Fitting a nanobody to the helical face of an HPt domain

How does a binder hold on to a surface where charged, polar and greasy side chains sit side by side? Carboxylates and histidines need partners to replace the water they lose, while leucines and alanines need to be covered closely. That is the problem posed by a largely helical site on our target, an HPt domain-containing protein from Parazoarcus communis.

Here is the target sequence: MQPSGMIEPVLDERLLAELYGILGEDLRGIVQQLLDQLPEQCHALHGAVAGGELLQVKKLAHSIKGGAGNLGAVALSAAAARLEMAAAGGDRAATGGLMEAVDSLAHLTEAALQRFLDERR

And here is the starting nanobody: QVQLVESGGGSVQAGGSLRLSCAASGSISSFHTMGWYRQAPGKQRELVAAIGSSGVAAYADFVKGRFTISRDNAKNTVYLQMNSLKPEDTAVYYCKATKYYSSSRYSRDDYWGQGTQVTVSS

Modelled complex:
Amino acid sequence: MQPSGMIEPVLDERLLAELYGILGEDLRGIVQQLLDQLPEQCHALHGAVAGGELLQVKKLAHSIKGGAGNLGAVALSAAAARLEMAAAGGDRAATGGLMEAVDSLAHLTEAALQRFLDERR
Amino acid sequence: QVQLVESGGGSVQAGGSLRLSCAASGSISSFHTMGWYRQAPGKQRELVAAIGSSGVAAYADFVKGRFTISRDNAKNTVYLQMNSLKPEDTAVYYCKATKYYSSSRYSRDDYWGQGTQVTVSS
């Protein structure tokens, strides 16, 4: 995906509403699992970037990209894809800034998903 | 012990501007991510913006370019410049800071301020 200067939304709420229509309360468990995992993934990502461990950066970014994408966390998924690409391409210098974008968007995504769950109690 | 203290809130008319500050003090001299949340009466708390230690920022969709987050690492302080304020921006604004520990797979530690009121009148 190449956003030509456009900023992706943090959360595709239409997708989540469609998923809720299909899965009902089972979606809550899926969202909660991502909320539980994302801080650990970001913690591991900080360590891997600091250590220059590009294969681990790629693996973690790939996982974040997939999990975020499945739940409509479009901005986080796109940022993770860019980090994955930089790591796969050996661009160690780029990984620090791209990792911080992932971490900042992870905070936004967590807050948006938690709000989604809270509004549907 | 960590203390986050917000300041800069107040009352303004719609279209106006405010600049919020949040200074962190105590045993932690640096944080990975700092950010701003807000909570309007009767609503759930929502994240407004977050910023990493190298200055990479992300914003909630509702911000739409009106707010700018920044930080001064030497002062352990995060700022939120709020322009083109609307009545729906009325809320208590909270500072948040996040620290990851590097020795194992520990969870993220989150620290919160006490909040500062922003009121935007039409």

Residues are numbered sequentially along each chain, without an antibody numbering scheme. Every structure is computed, and every effect on binding is judged from a model's score for the interface, with nothing measured. We compare each mutant with the parent, meaning the best design so far.

We begin in the binder's CDR3 with Y101S. Tyr101 hydrogen-bonds through its backbone to the target's His43. The mutant scores above the starting design and becomes the parent. Serine keeps the same backbone bond, which suggests that the aromatic ring is dispensable, although the contacts do not explain why losing it helps.

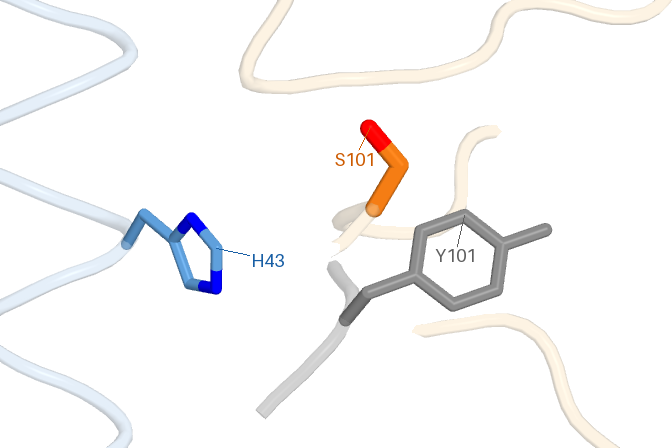
Y101S beside target His43, with the old side chain in gray, the new one in orange and target residues in blue. Each close-up shows one of several predicted models, with close polar atoms joined by dashes; only those that persist from model to model count as bonds in the text.

In CDR2, A58T enlarges an alanine that rests against the target's Ser104 and Leu105. This is predicted to be severely damaging. Threonine still meets both residues, but the binder's Asp61 loses its hold on target Pro9 and Val10, while the binder's Tyr106 picks up target Glu40, His43 and Ala44. The branched side chain may tip the nanobody away from the target's loop. Alanine stays.

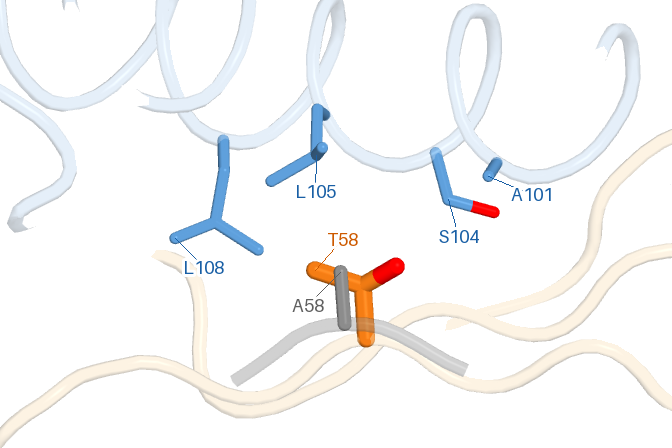
A58T with target Ala101, Ser104, Leu105 and Leu108.

I51Y replaces a CDR2 isoleucine that only grazes the target's Ser104. The mutant scores far below the parent, and the model cannot place it reliably on the target. With so little direct contact at stake, the larger ring may be disturbing the nanobody's own packing.

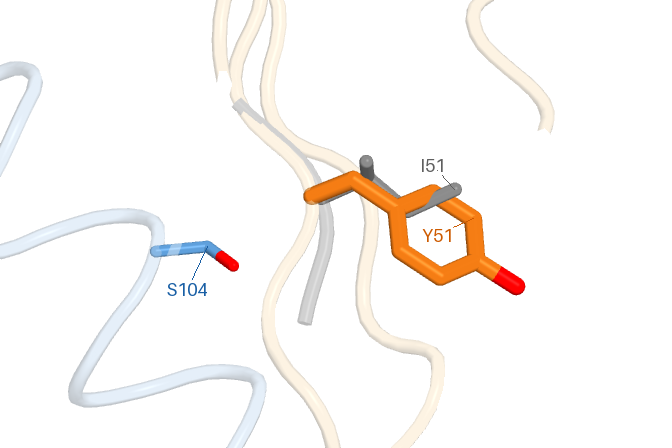
I51Y laid onto the parent's pose, with target Ser104.

Over in CDR1, H32N changes a histidine that lies against the target's His46. The substitution is predicted to be advantageous, and we carry it forward alongside Y101S. Asparagine only brushes target His46 and Asp103, and the binder's Thr33 loses its hydrogen bond to that aspartate. Perhaps a smaller neutral side chain sits more comfortably here, but the thinner contacts do not account for the gain.

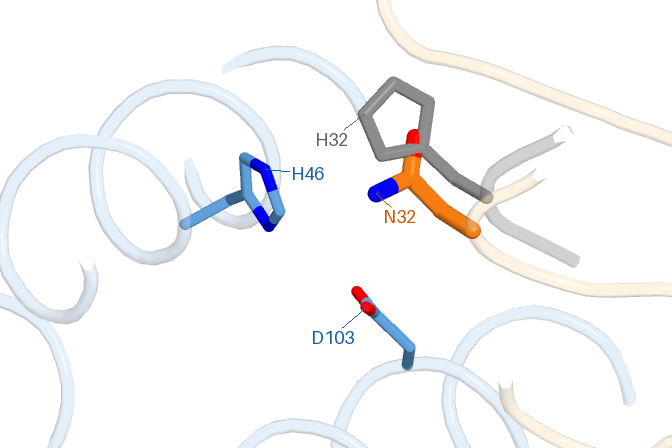
H32N near target His46 and Asp103.

S54R takes us back to CDR2, where Ser54 hydrogen-bonds to the target's Glu100 through both backbone and hydroxyl. It is predicted to be tolerated, scoring about level with the parent, which stays as it is. Arginine keeps the backbone bond and lies against target Gly96 and Glu100. The binder's Ser53 and Val56 also gain backbone bonds, to target Glu100 and Ser104 respectively. These additions plausibly offset the lost hydroxyl.

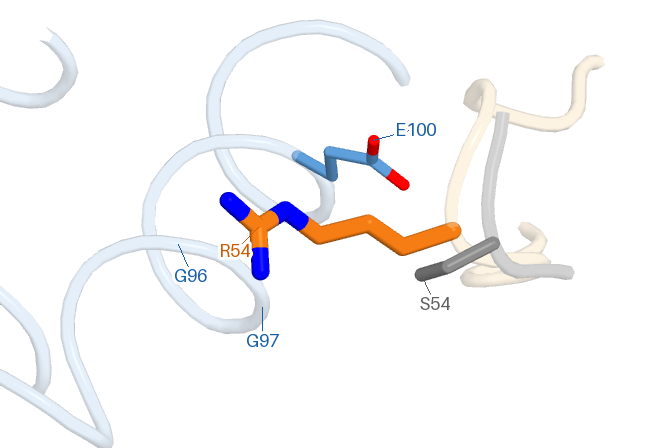
S54R with target Gly96, Gly97 and Glu100.

Now consider G52R together with R105I. Gly52 in CDR2 lightly touches the target's Glu100 and Ser104, and Arg105 in CDR3 makes a backbone hydrogen bond to target His43. By the score, this mutant is far inferior, and it has no dependable binding pose. An arginine may not fit where glycine approaches the helix, but either substitution could be responsible.

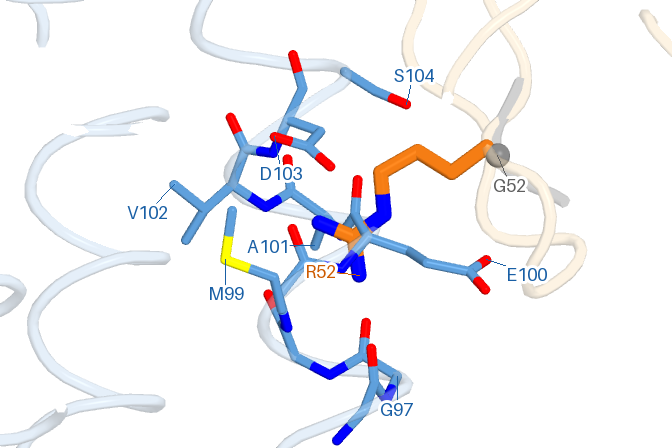
G52R laid onto the parent's pose, with the target stretch from Gly96 to Ser104.

S54N puts an amide in place of the CDR2 hydroxyl that bonds to the target's Glu100. The mutant scores far below the parent, with its position on the target left uncertain. Size alone is an unlikely cause, since the larger arginine is tolerated. Asparagine may have neither serine's compact geometry nor arginine's flexible reach and positive charge.

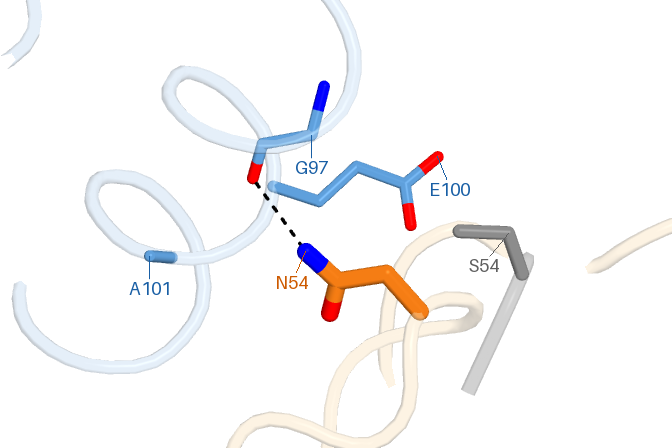
S54N with target Gly97, Glu100 and Ala101.

With S107D we alter a CDR3 serine that makes only glancing contact with the target's His43. The predicted effect is very damaging, and no trustworthy complex emerges. So slight a contact explains little. A new carboxylate might be repelled by the acidic residues of the site, or it might reshape the loop.

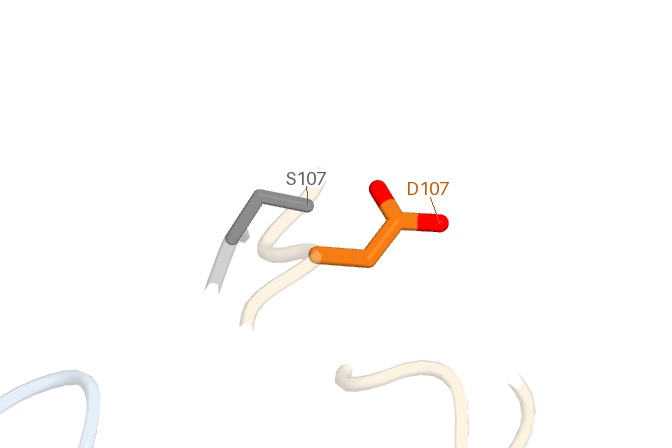
S107D, with no target residue close enough to be drawn.

The next mutant pairs G52R with Y59F, both in CDR2. Gly52 skims the target's Glu100 and Ser104, while Tyr59 just reaches its Val10 and Leu108. This pair scores far below the parent and cannot be docked with confidence. Both mutants containing G52R fare badly, which fits the idea of a cramped position, although neither tests that substitution alone.

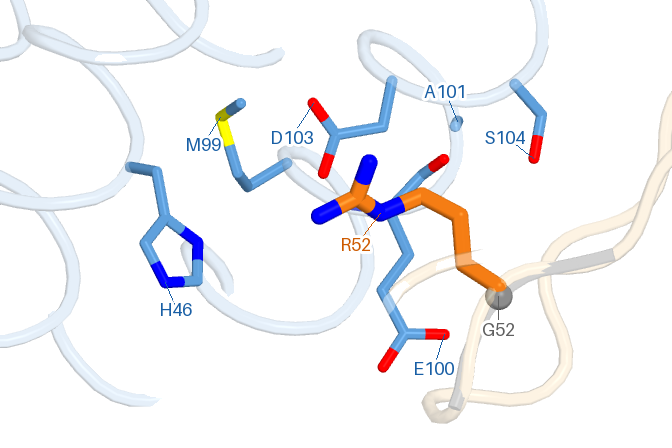
G52R superimposed on the parent's pose, with target residues including Glu100, Asp103 and Ser104.

T98K and R108I come together in CDR3. Thr98 rests on the target's His107, and Arg108 lies against target Pro39 and His107 while forming a salt bridge with Glu110. The combination is predicted to be highly damaging, leaving no convincing pose. Isoleucine cannot make that salt bridge, and lysine may crowd the histidine, but we cannot separate the two effects.

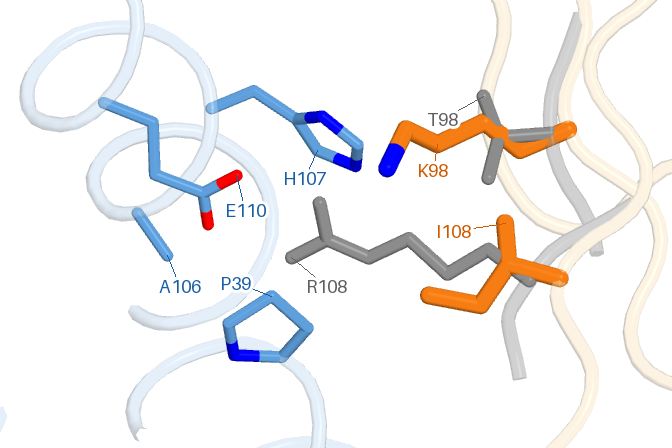
T98K and R108I laid onto the parent's pose, with target Pro39, Ala106, His107 and Glu110.

G55P and Y100P each introduce a proline. Gly55 in CDR2 scarcely meets the target's Glu100. Tyr100 in CDR3 nestles against target Cys42, His43, His46 and Asp103, and hydrogen-bonds to the aspartate. The mutant is far inferior by the score, and its placement is unresolved. Losing the tyrosine is a plausible cause, though proline restricts the backbone and could distort either loop.

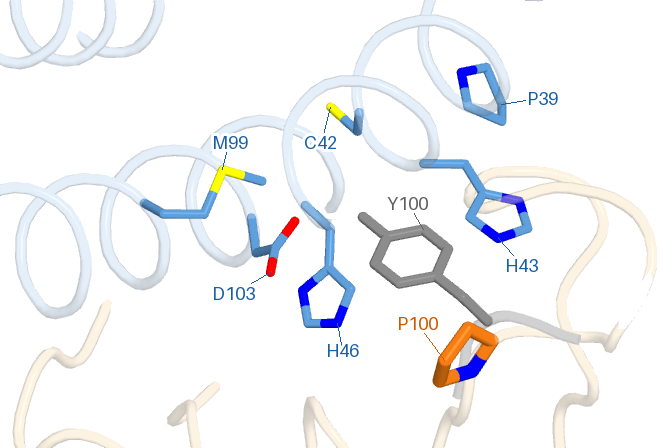
Y100P on the parent's pose, with target residues including Cys42, His43, His46 and Asp103.

R105T changes the CDR3 arginine whose backbone bonds to the target's His43. It scores far below the parent. Threonine retains only a faint contact with that histidine, and the hydrogen bond is gone. A backbone bond can still depend on the side chain, and threonine, which branches close to the main chain, may favor a different loop shape.

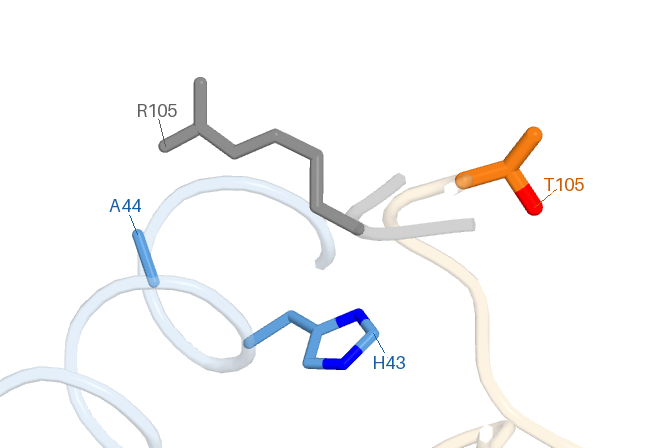
R105T beside target His43 and Ala44.

Y100T, on its own, replaces the CDR3 tyrosine that spans the target's Cys42, His43, His46 and Asp103. This substitution is predicted to be severely damaging, and the model finds no reliable arrangement for the complex. Threonine has a hydroxyl too, but it is probably too short to reach the aspartate or to cover the surface between the helices as the ring does.

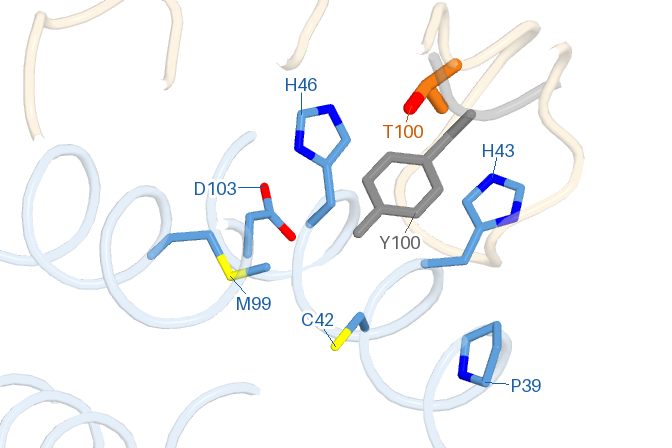
Y100T laid onto the parent's pose, with target residues including Cys42, His43, His46 and Asp103.

A58H revisits the CDR2 alanine, which in the current parent sits against the target's Leu105. By the score it is far inferior, with no credible pose. Threonine and histidine differ chemically, yet both are larger than alanine and both do badly, so limited room is the simplest inference.

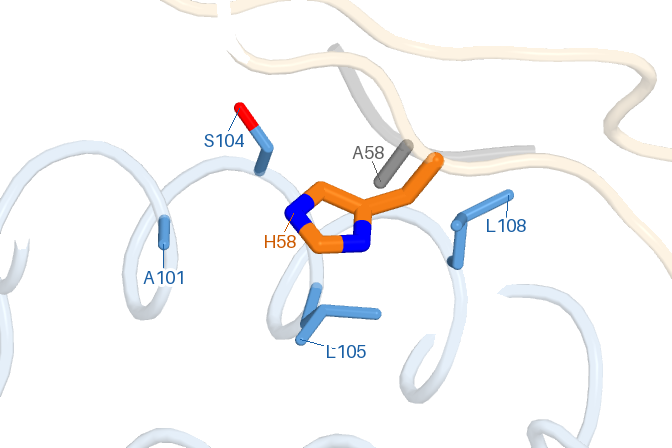
A58H with target Ala101, Ser104, Leu105 and Leu108.

R105G and R108S exchange two CDR3 arginines. The former bonds through its backbone to target His43, and the latter contacts target Pro39 and His107 and pairs with Glu110. The mutant scores far below the parent, and its binding mode is uncertain. Glycine may loosen the loop and serine cannot supply the salt bridge, though how much each matters is unknown.

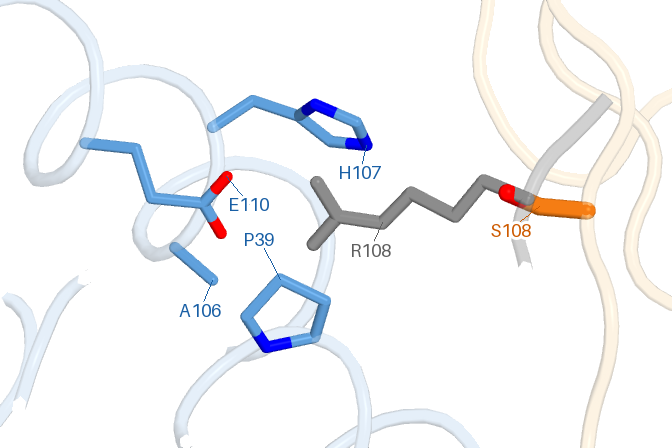
R108S superimposed on the parent's pose, with target Pro39, Ala106, His107 and Glu110.

Y59I swaps out the CDR2 tyrosine at the fringe of the target's Val10 and Leu108. The change is predicted to be strongly damaging. Isoleucine still grazes target Leu108 but no longer reaches Val10. That small difference hardly explains so large a drop, and the ring may instead help support this part of the nanobody.

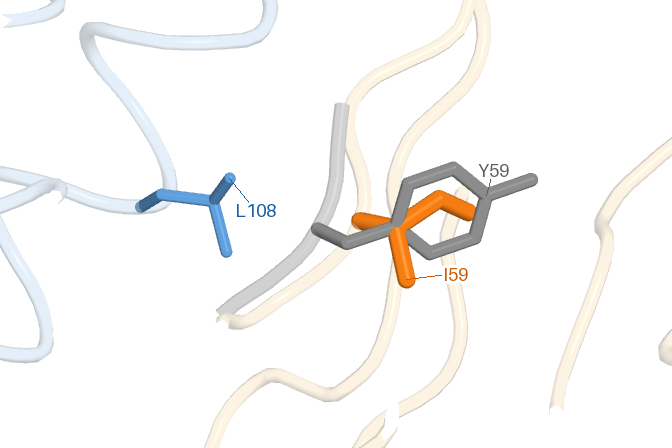
Y59I beside target Leu108.

G55P now appears with S107T. Gly55 in CDR2 and Ser107 in CDR3 make marginal contact with the target's Glu100 and His43, respectively. The pair is far inferior to the parent by the score, and the model settles on no clear pose. Altered loop shape seems likelier than lost contacts, but we cannot assign it to either substitution.

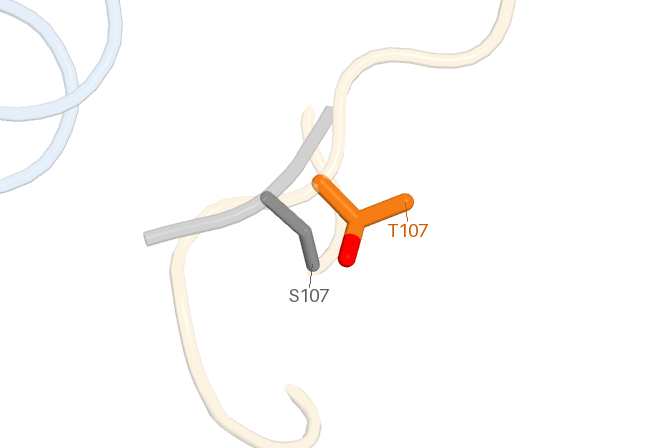
S107T, with no target residue near enough to be shown.

T33N is combined with S54R. Thr33 in CDR1 leans on the target's His107, and Ser54 in CDR2 hydrogen-bonds to its Glu100. This mutant scores above the parent, and both substitutions are kept. Asn33 stays against target His107 and adds a hydrogen bond to target Ser104. Arg54 lies along target Gly96 and Glu100, keeps the backbone bond and now forms a salt bridge with the glutamate. Nearby, the binder's Asn32 settles against target His46, its Ser53 gains a backbone bond to target Glu100, and its Val56 reaches target Gly97. Because S54R alone is neutral in the same parent, T33N appears to make the difference, either directly or by helping the arginine find its partner.

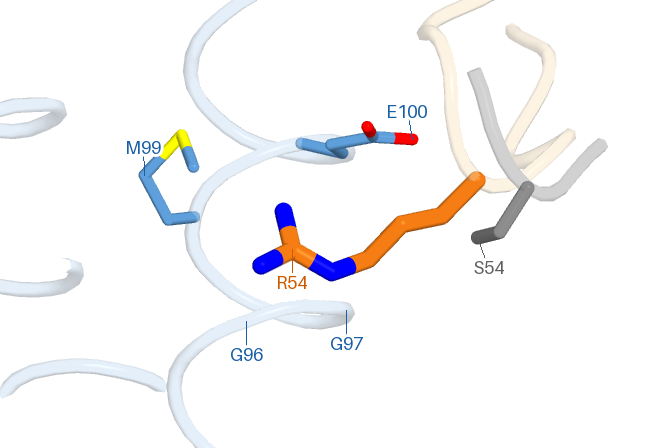
S54R with target Gly96, Gly97, Met99 and Glu100.

The best design overall therefore carries H32N, T33N, S54R and Y101S. It scores far above the starting nanobody, and its interface is predicted with confidence.

Its sequence is: QVQLVESGGGSVQAGGSLRLSCAASGSISSFNNMGWYRQAPGKQRELVAAIGSRGVAAYADFVKGRFTISRDNAKNTVYLQMNSLKPEDTAVYYCKATKYSSSSRYSRDDYWGQGTQVTVSS

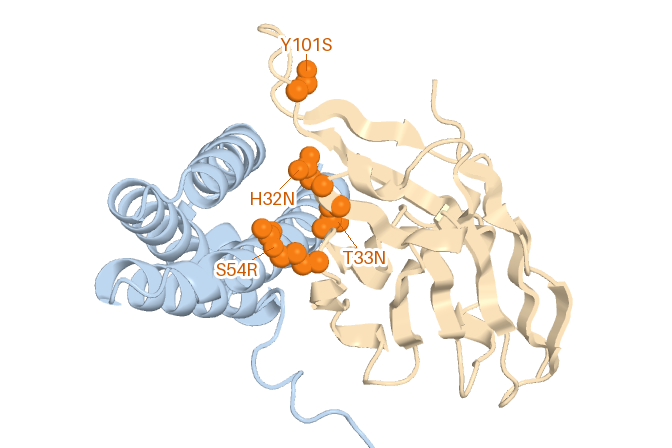
The whole final complex, with the target in pale blue, the binder in pale orange and the side chains that differ from the start as orange spheres.

So what does this target want from a binder? The predictions favor a partner for each of the main carboxylates in the site. The binder's Ser53 and Arg54 engage target Glu100, its Tyr100 bonds to target Asp103 while covering the neighboring helix, and its Arg108 pairs with target Glu110. The case for the tyrosine rests on a single substitution, whereas Arg108 is only ever changed alongside another residue. Modest polar side chains are favored nearby, with asparagine at binder positions 32 and 33, the latter alongside Arg54, and serine at 101.

The predictions also favor a close fit of CDR2 against the helix, with alanine at binder position 58, tyrosine at 59 and probably glycine at 52. The framework contributes in the model too, although no mutant tests it. Its Leu47 covers target His107, Leu108 and Ala111, its Glu46 pairs with target Arg115, and its Asp61 holds the target loop at Pro9 and Val10.

What the predictions disfavor in the binder is extra bulk at positions 51 and 58, asparagine at 54, loss of the ring at 59 or 100, threonine at 105 and aspartate at 107. The mutants carrying new loop prolines also fare poorly. Several of these positions hardly touch the target, so the residues that seem to shape the loops deserve as much care as those that make the contacts.